The target is a YchJ family protein from an uncultured Ilyobacter species. Its binding site spans helices, strands and loops, with a cluster of aromatic side chains and several acidic ones.

Target sequence: MTVCPCKSGKKYEECCKKYIKGTLLPPTAELLMRSRYTAYTIGDIDYILETHDPETVSDISRDTVLAWSESSKWQGLEIVNIKSGKVRDKKGIVEFKVYYTVEEKNQVHHERSQFIKTKGRWYYHGWAK

The binder starts as this nanobody: QVQLVETGGGLVQTGGSLRLSCKASGRTDSIFLMGWFRQAPGKERDFVAKIKAVSGGTTYADSVKGRFTISRDNASNMVYLLMNNLKPEDTAVYYCAAYSLDPDIRQFGGPKKYWGQGTQVTVSS

Predicted complex (target, then binder):
Amino acid sequence: MTVCPCKSGKKYEECCKKYIKGTLLPPTAELLMRSRYTAYTIGDIDYILETHDPETVSDISRDTVLAWSESSKWQGLEIVNIKSGKVRDKKGIVEFKVYYTVEEKNQVHHERSQFIKTKGRWYYHGWAK
Amino acid sequence: QVQLVETGGGLVQTGGSLRLSCKASGRTDSIFLMGWFRQAPGKERDFVAKIKAVSGGTTYADSVKGRFTISRDNASNMVYLLMNNLKPEDTAVYYCAAYSLDPDIRQFGGPKKYWGQGTQVTVSS
């Protein structure tokens, strides 16, 4: 069994797979973030779009998400900080860095991201200032 | 911050050839992928071909493989689509697209995409 791409230290089968396959919903903002990163690494574009907040999803498109997923050699995820976003919260902020290479150039995507819980489901809302 | 301008469309008979051109201008240094899409009346905009900005790796839709060739001139920021053995079903507005790692990305949703205005290709029998 392969180690989960999200760098949790768990096997994929015991970490992000259940969220990506829809067997369980991520119970926290952090777990949603880890599962979305993993979805990028395996090219599961549907999961990325489905977990994006409907209020902000018009800011992205399937083909741009696909272009990024396919063009990147994904190298890792680092969770830098978490504010709220636990099981009983309705909002949370996750600060993270994603390491990847595009066309042999090393990239770091550093973001503080707002997550929201609507009708029992966590969604990625957008970046936070 | 990126403008794309397509040229080279027109009317051609079945079996004919056309070469489309797309010039990129503005902040082109962060473009990592360019491509062509097409949209026939009443249909969605469909992928045709794409080319990686540095390595030059190409990808084609199955419907155009062996007939269409995408290429790039890095010095001029030009991307070309050579279309051979054209068929009536190739009739569409063809759009150039560019994907950029713009630092103004607001979302963990990836690169910014730019479109050209489109150029009409009509293939008559």

Every structure and binding outcome here is computed rather than measured. Residues are numbered sequentially along each chain, not by an antibody scheme. Mutations are always in the binder, and each mutant is built from and compared with the baseline, the best design so far.

## Mutant 1

What do Arg106→Lys and Lys113→Glu do in CDR3?

Predicted binding is improved, and both enter the baseline. Position 113 trades a salt bridge with target Asp63 for hydrogen bonds to target Ser61 and Thr64, whose hydroxyls suit a carboxylate. Position 106 loses a faint contact with target Trp127. Binder Leu33 and Phe37 also gain packing, so the benefit may be distributed.

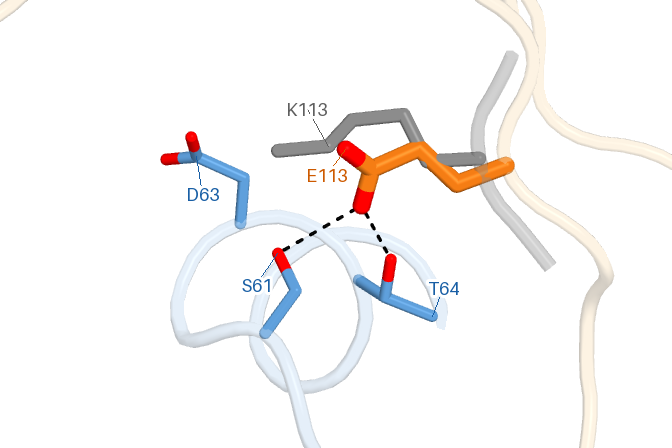
Lys113→Glu beside target Ser61, Asp63 and Thr64, with the old side chain gray, the new one orange and target residues blue. The close-ups each come from a single predicted structure, whose polar contacts are dashed; the description keeps to bonds found in a majority of the models.

## Mutant 2

How do Val54→Lys in CDR2 and Leu101→Glu in CDR3 fare?

They come out far behind in the prediction, with no reliable binding geometry. Val54 contacts target Glu103 in the baseline, while Leu101 rests against target Val102 and Gln107. Burying a charge beside that valine is plausibly costly.

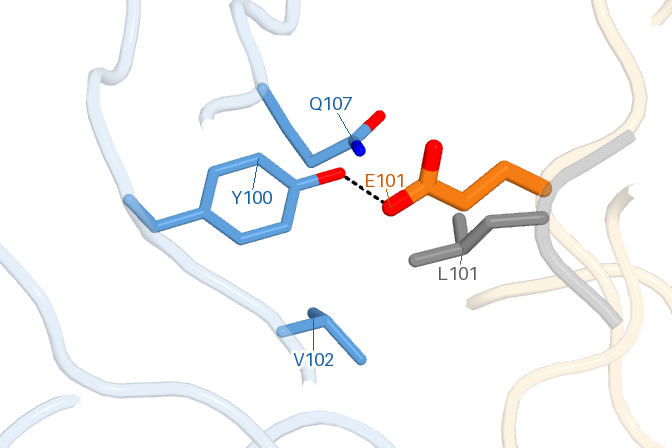
Leu101→Glu near target Tyr100, Val102 and Gln107.

## Mutant 3

What if Leu101→Asn accompanies Phe32→Glu and Leu33→Val in CDR1?

Predicted binding is greatly reduced, and the nanobody's placement becomes uncertain. The original Phe32 and Leu101 both cover target Val102, while Leu33 meets target Ala67. Two polar replacements and a shorter branch probably dismantle this hydrophobic patch.

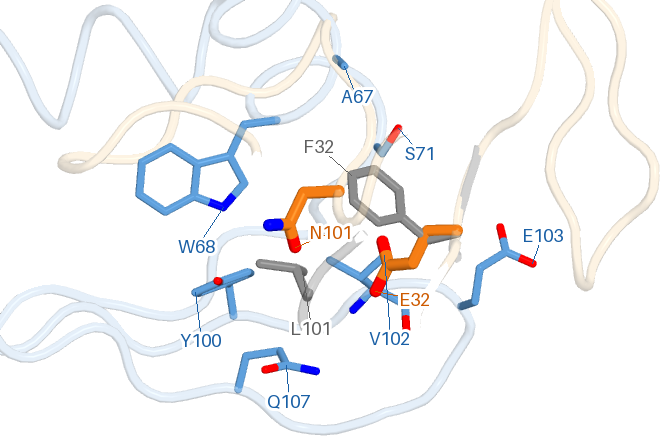
Leu101→Asn and Phe32→Glu, overlaid on the baseline pose, near target Ser71, Val102 and Gln107.

## Mutant 4

What follows from Gly110→Glu and Pro111→Ala in CDR3?

The pair is predicted to destabilize the complex severely, leaving no dependable structure. In the baseline, Gly110 grazes target Trp68 and His109, and Pro111 lies against target Thr64 and Trp68. Glutamate may fit poorly among those rings, or the proline may be missed.

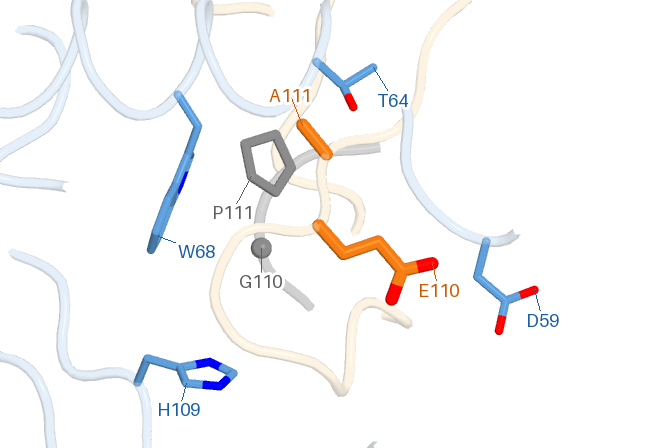
Gly110→Glu and Pro111→Ala near target Thr64, Trp68 and His109.

## Mutant 5

How do the nonpolar swaps Phe32→Leu and Pro111→Ile compare?

They are expected to reduce affinity sharply, and no convincing arrangement emerges. The replaced rings meet target Ser71 and Val102 (from Phe32) and Thr64 and Trp68 (from Pro111). Shape apparently matters as well as hydrophobicity at one or both positions.

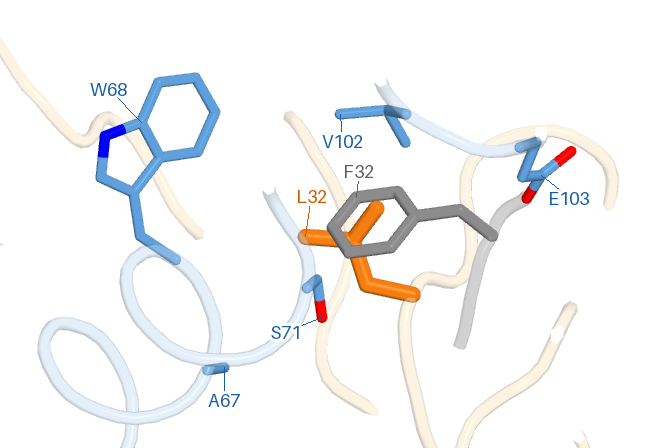
Phe32→Leu near target Ala67, Trp68, Ser71 and Val102.

## Mutant 6

What happens with Ala53→Ser in CDR2 plus Tyr99→Phe and Glu113→Ile in CDR3?

Predicted binding is reduced. Position 53 still only brushes target Glu103, and Phe99 keeps the packing on target Thr64 and Ala67 while adding Asp63. Ile113 cannot hydrogen bond to target Ser61 and Thr64, which seems the likeliest cost.

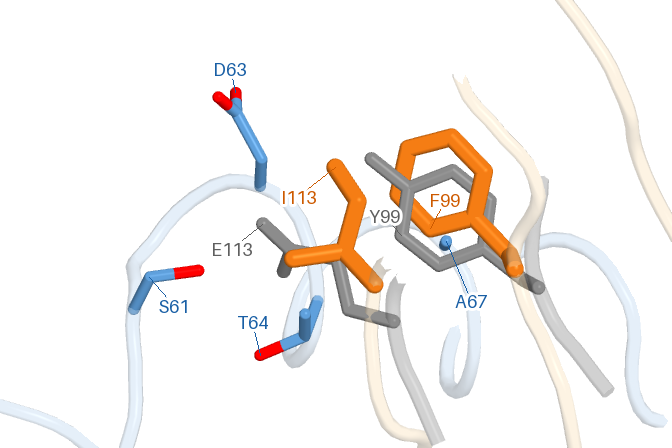
Tyr99→Phe and Glu113→Ile with target Ser61, Asp63, Thr64 and Ala67.

## Mutant 7

What does Val54→Lys do alongside Phe108→Trp and Gly109→Pro in CDR3?

This mutant comes out ahead in the prediction and becomes the baseline. Phe108, though seated among the target's aromatics in the starting design, packs only against target Trp127 after mutant 1. Trp108 reaches target Met33, Tyr40, Trp68, Phe96, Glu111 and Tyr124, hydrogen bonding to Tyr40.

Pro109 replaces glycine's glancing contacts with packing on target Ile60, Thr64, Val65 and Trp68, while Lys54 preserves the backbone hydrogen bond to target Glu103. A better-filled pocket and stiffer loop probably help, though no mutation is isolated.

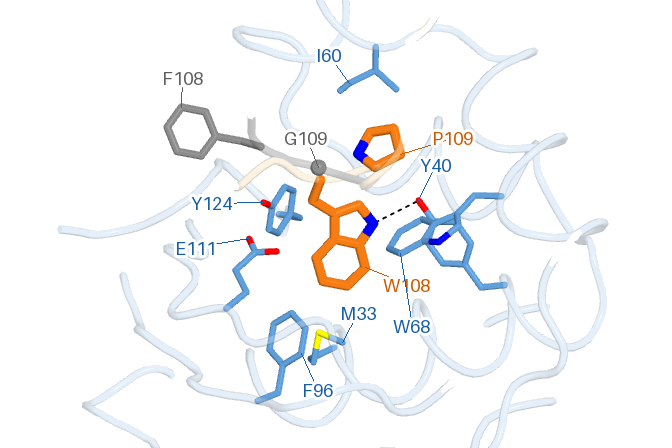
Phe108→Trp and Gly109→Pro among target Tyr40, Ile60, Trp68 and Phe96, with the old binder overlaid on the new pose.

## Mutant 8

How does CDR2 respond to Ala53→Ser and Ser55→Asp?

Predicted binding is strongly reduced. Ser55 holds target Glu103 through backbone and side-chain hydrogen bonds, whereas Asp55 makes no lasting contact, probably because the carboxylates repel. Position 53 remains peripheral.

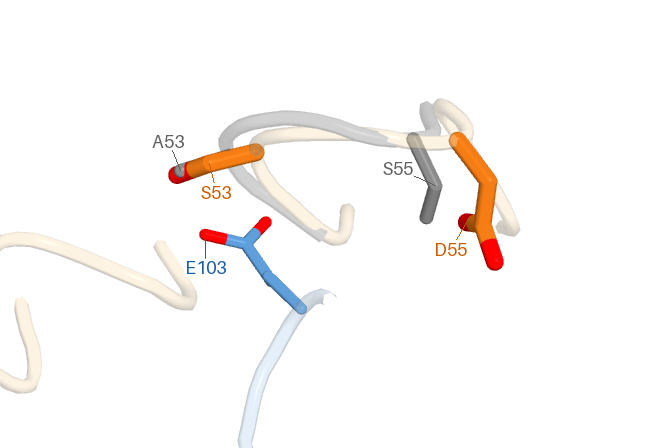
Ser55→Asp and Ala53→Ser beside target Glu103.

## Mutant 9

What comes of pairing Leu101→Glu with Gly110→Pro?

A large reduction in affinity is expected, with the binding mode unresolved. Gly110 only skims target Trp68, but Leu101 packs against target Tyr100, Val102 and Gln107. As in mutant 2, suspicion falls on putting a charge in this patch.

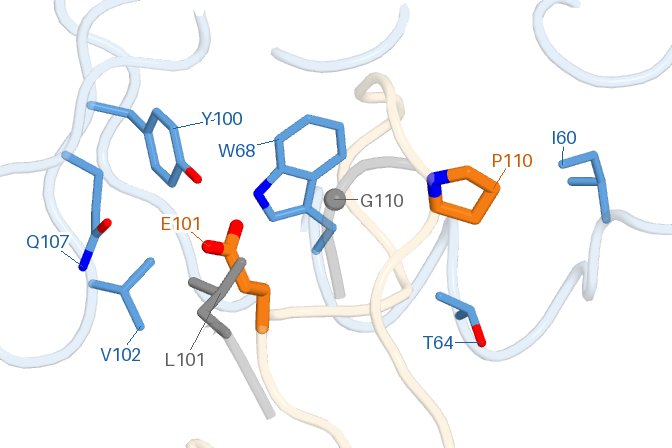
Leu101→Glu and Gly110→Pro, overlaid on the baseline pose, near target Trp68, Tyr100 and Val102.

## Mutant 10

Where do Phe32→Gln in CDR1 and Lys50→Tyr in CDR2 leave the design?

It falls far behind in the prediction and cannot be placed reliably. Tyrosine cannot reproduce Lys50's salt bridge with target Glu70, and glutamine lacks the ring that covers target Ser71 and Val102. Either loss could be responsible.

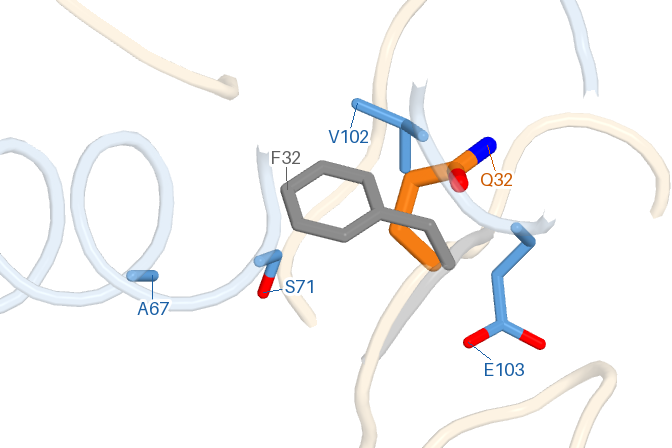
Phe32→Gln, overlaid on the baseline pose, near target Ser71 and Val102.

## Mutant 11

What happens when Gly110→Pro is combined with Pro111→Ala?

The combination is predicted to stabilize the complex and joins the baseline. Pro110 packs against target Trp68 and His109, where glycine offers little. This apparently outweighs Ala111 giving up its packing, Trp108 losing its hydrogen bond to target Tyr40, and Pro109 leaving target Ile60. In hindsight, the glutamates look like the main liabilities in mutants 4 and 9.

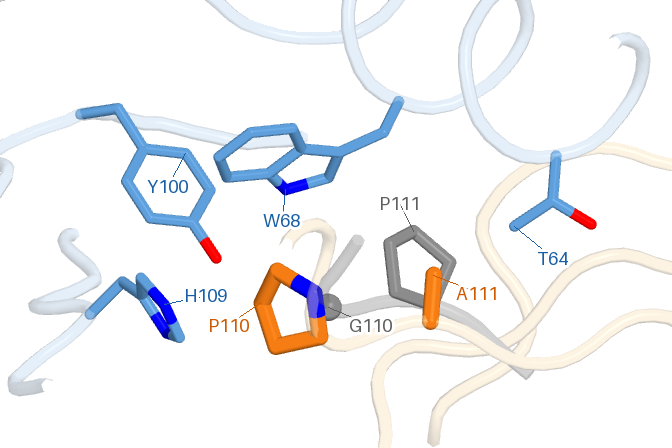
Gly110→Pro and Pro111→Ala with target Thr64, Trp68 and His109.

## Mutant 12

What is the effect of Trp108→Tyr, Pro109→Trp and Lys112→Arg in CDR3?

They are expected to reduce affinity greatly. The smaller Tyr108 keeps target Tyr40, Phe96 and Tyr124 but loses Arg36 and Trp68. Trp109 exchanges target Thr64 for Ile60, and position 112 stays marginal. An underfilled pocket or a looser loop may be to blame.

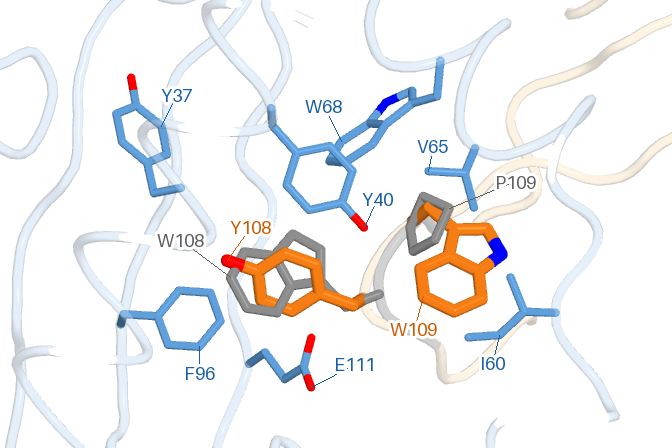
Trp108→Tyr and Pro109→Trp among target Tyr40, Ile60, Trp68 and Phe96.

## Mutant 13

How do Lys54→Ser and Leu101→Met perform together?

The prediction puts them far behind. Ser54 adds a hydrogen bond to target Glu103, but binder Ser55 loses one. Met101 keeps target Val102 while swapping Gln107 for Tyr100. These modest shifts do not readily explain so large a drop.

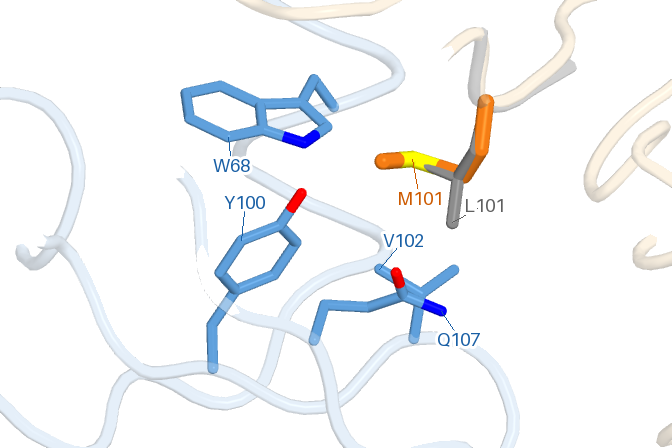
Leu101→Met near target Tyr100, Val102 and Gln107.

## Mutant 14

What about Phe32→Asn, Ser55→Tyr and Gln107→His, one in each CDR?

Predicted binding is much reduced, with no trustworthy docking. Binder Gln107 makes only light contacts in the baseline. Likelier causes are removing Phe32's ring from target Ala67, Trp68, Ser71 and Val102, and crowding target Glu103 with tyrosine.

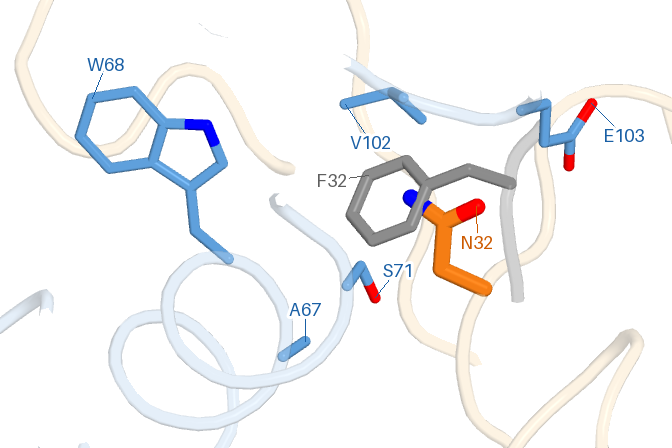
Phe32→Asn near target Ala67, Trp68, Ser71 and Val102.

## Mutant 15

What do the conservative mutations Phe32→Tyr and Leu101→Ile produce?

They are predicted to destabilize the complex. Tyr32 retains most of its packing and hydrogen bonds to the backbone of target Trp68. Ile101, however, scarcely reaches target Val102 and Gln107, suggesting that branching nearer the backbone fits less well.

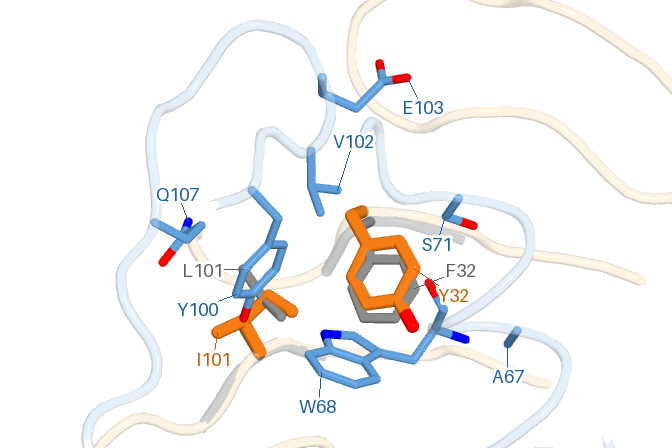
Phe32→Tyr and Leu101→Ile with target Trp68, Ser71, Val102 and Gln107.

## Mutant 16

How do Pro110→Leu and Glu113→Tyr affect the design?

Expected affinity is steeply reduced. Leu110 adds target Trp127 to its contacts, while Tyr113 replaces hydrogen bonds to target Ser61 and Thr64 with packing along the helix. Elsewhere, binder Phe32 loses target Ala67 and Ser71, and binder Ser55 loses a hydrogen bond to target Glu103. The added bulk may shift the whole nanobody.

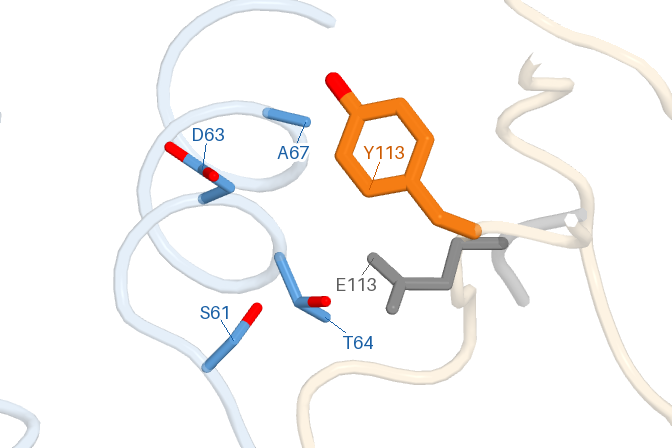
Glu113→Tyr beside target Ser61, Asp63, Thr64 and Ala67.

## Mutant 17

What results from Gln107→Glu and Trp108→Arg in CDR3?

This mutant comes out far behind in the prediction, without a credible bound orientation. Binder Gln107 lies loosely near target Asp59 and Glu111, which could repel glutamate. Arginine is probably a poor substitute for tryptophan's broad ring in the aromatic pocket.

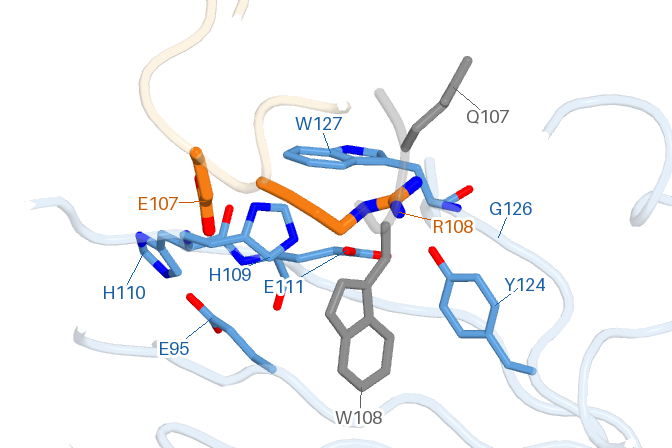
Trp108→Arg and Gln107→Glu, overlaid on the baseline pose, near target His109, Glu111, Tyr124 and Trp127.

## What the predictions favor

Mutant 11 is the best design, far ahead of the start in the prediction and with a confidently modelled interface. It carries Val54→Lys, Arg106→Lys, Phe108→Trp, Gly109→Pro, Gly110→Pro, Pro111→Ala and Lys113→Glu.

Final sequence: QVQLVETGGGLVQTGGSLRLSCKASGRTDSIFLMGWFRQAPGKERDFVAKIKAKSGGTTYADSVKGRFTISRDNASNMVYLLMNNLKPEDTAVYYCAAYSLDPDIKQWPPAKEYWGQGTQVTVSS

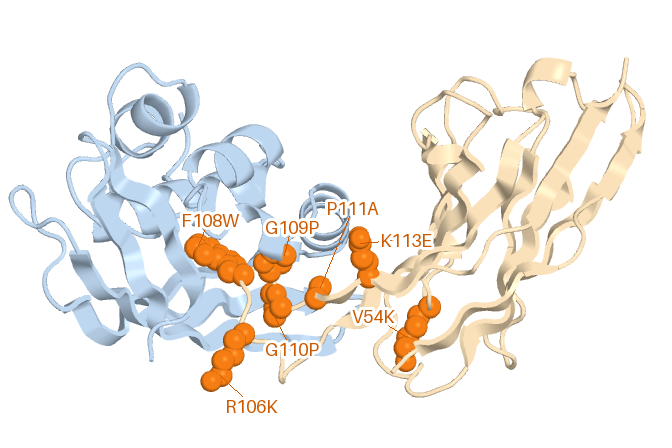
The final complex, with the target pale blue, the binder pale orange and side chains that differ from the start as orange spheres.

Because the mutations come in groups, individual preferences are inferences. The predictions favor a large aromatic at binder position 108, against target Tyr40, Trp68, Phe96 and Tyr124, followed by prolines at 109 and 110 that both meet Trp68. They also favor binder Phe32 and Leu101 covering target Val102.

Around this nonpolar core, the preferred binder pairs Lys50 with target Glu70, Ser55 and the backbone of position 54 with target Glu103, and Glu113 with target Ser61 and Thr64. The predictions argue against polar or reshaped side chains at binder positions 32 and 101, an acid at 55 or 110, a smaller ring or a charge at 108, and bulky, uncharged replacements at 113.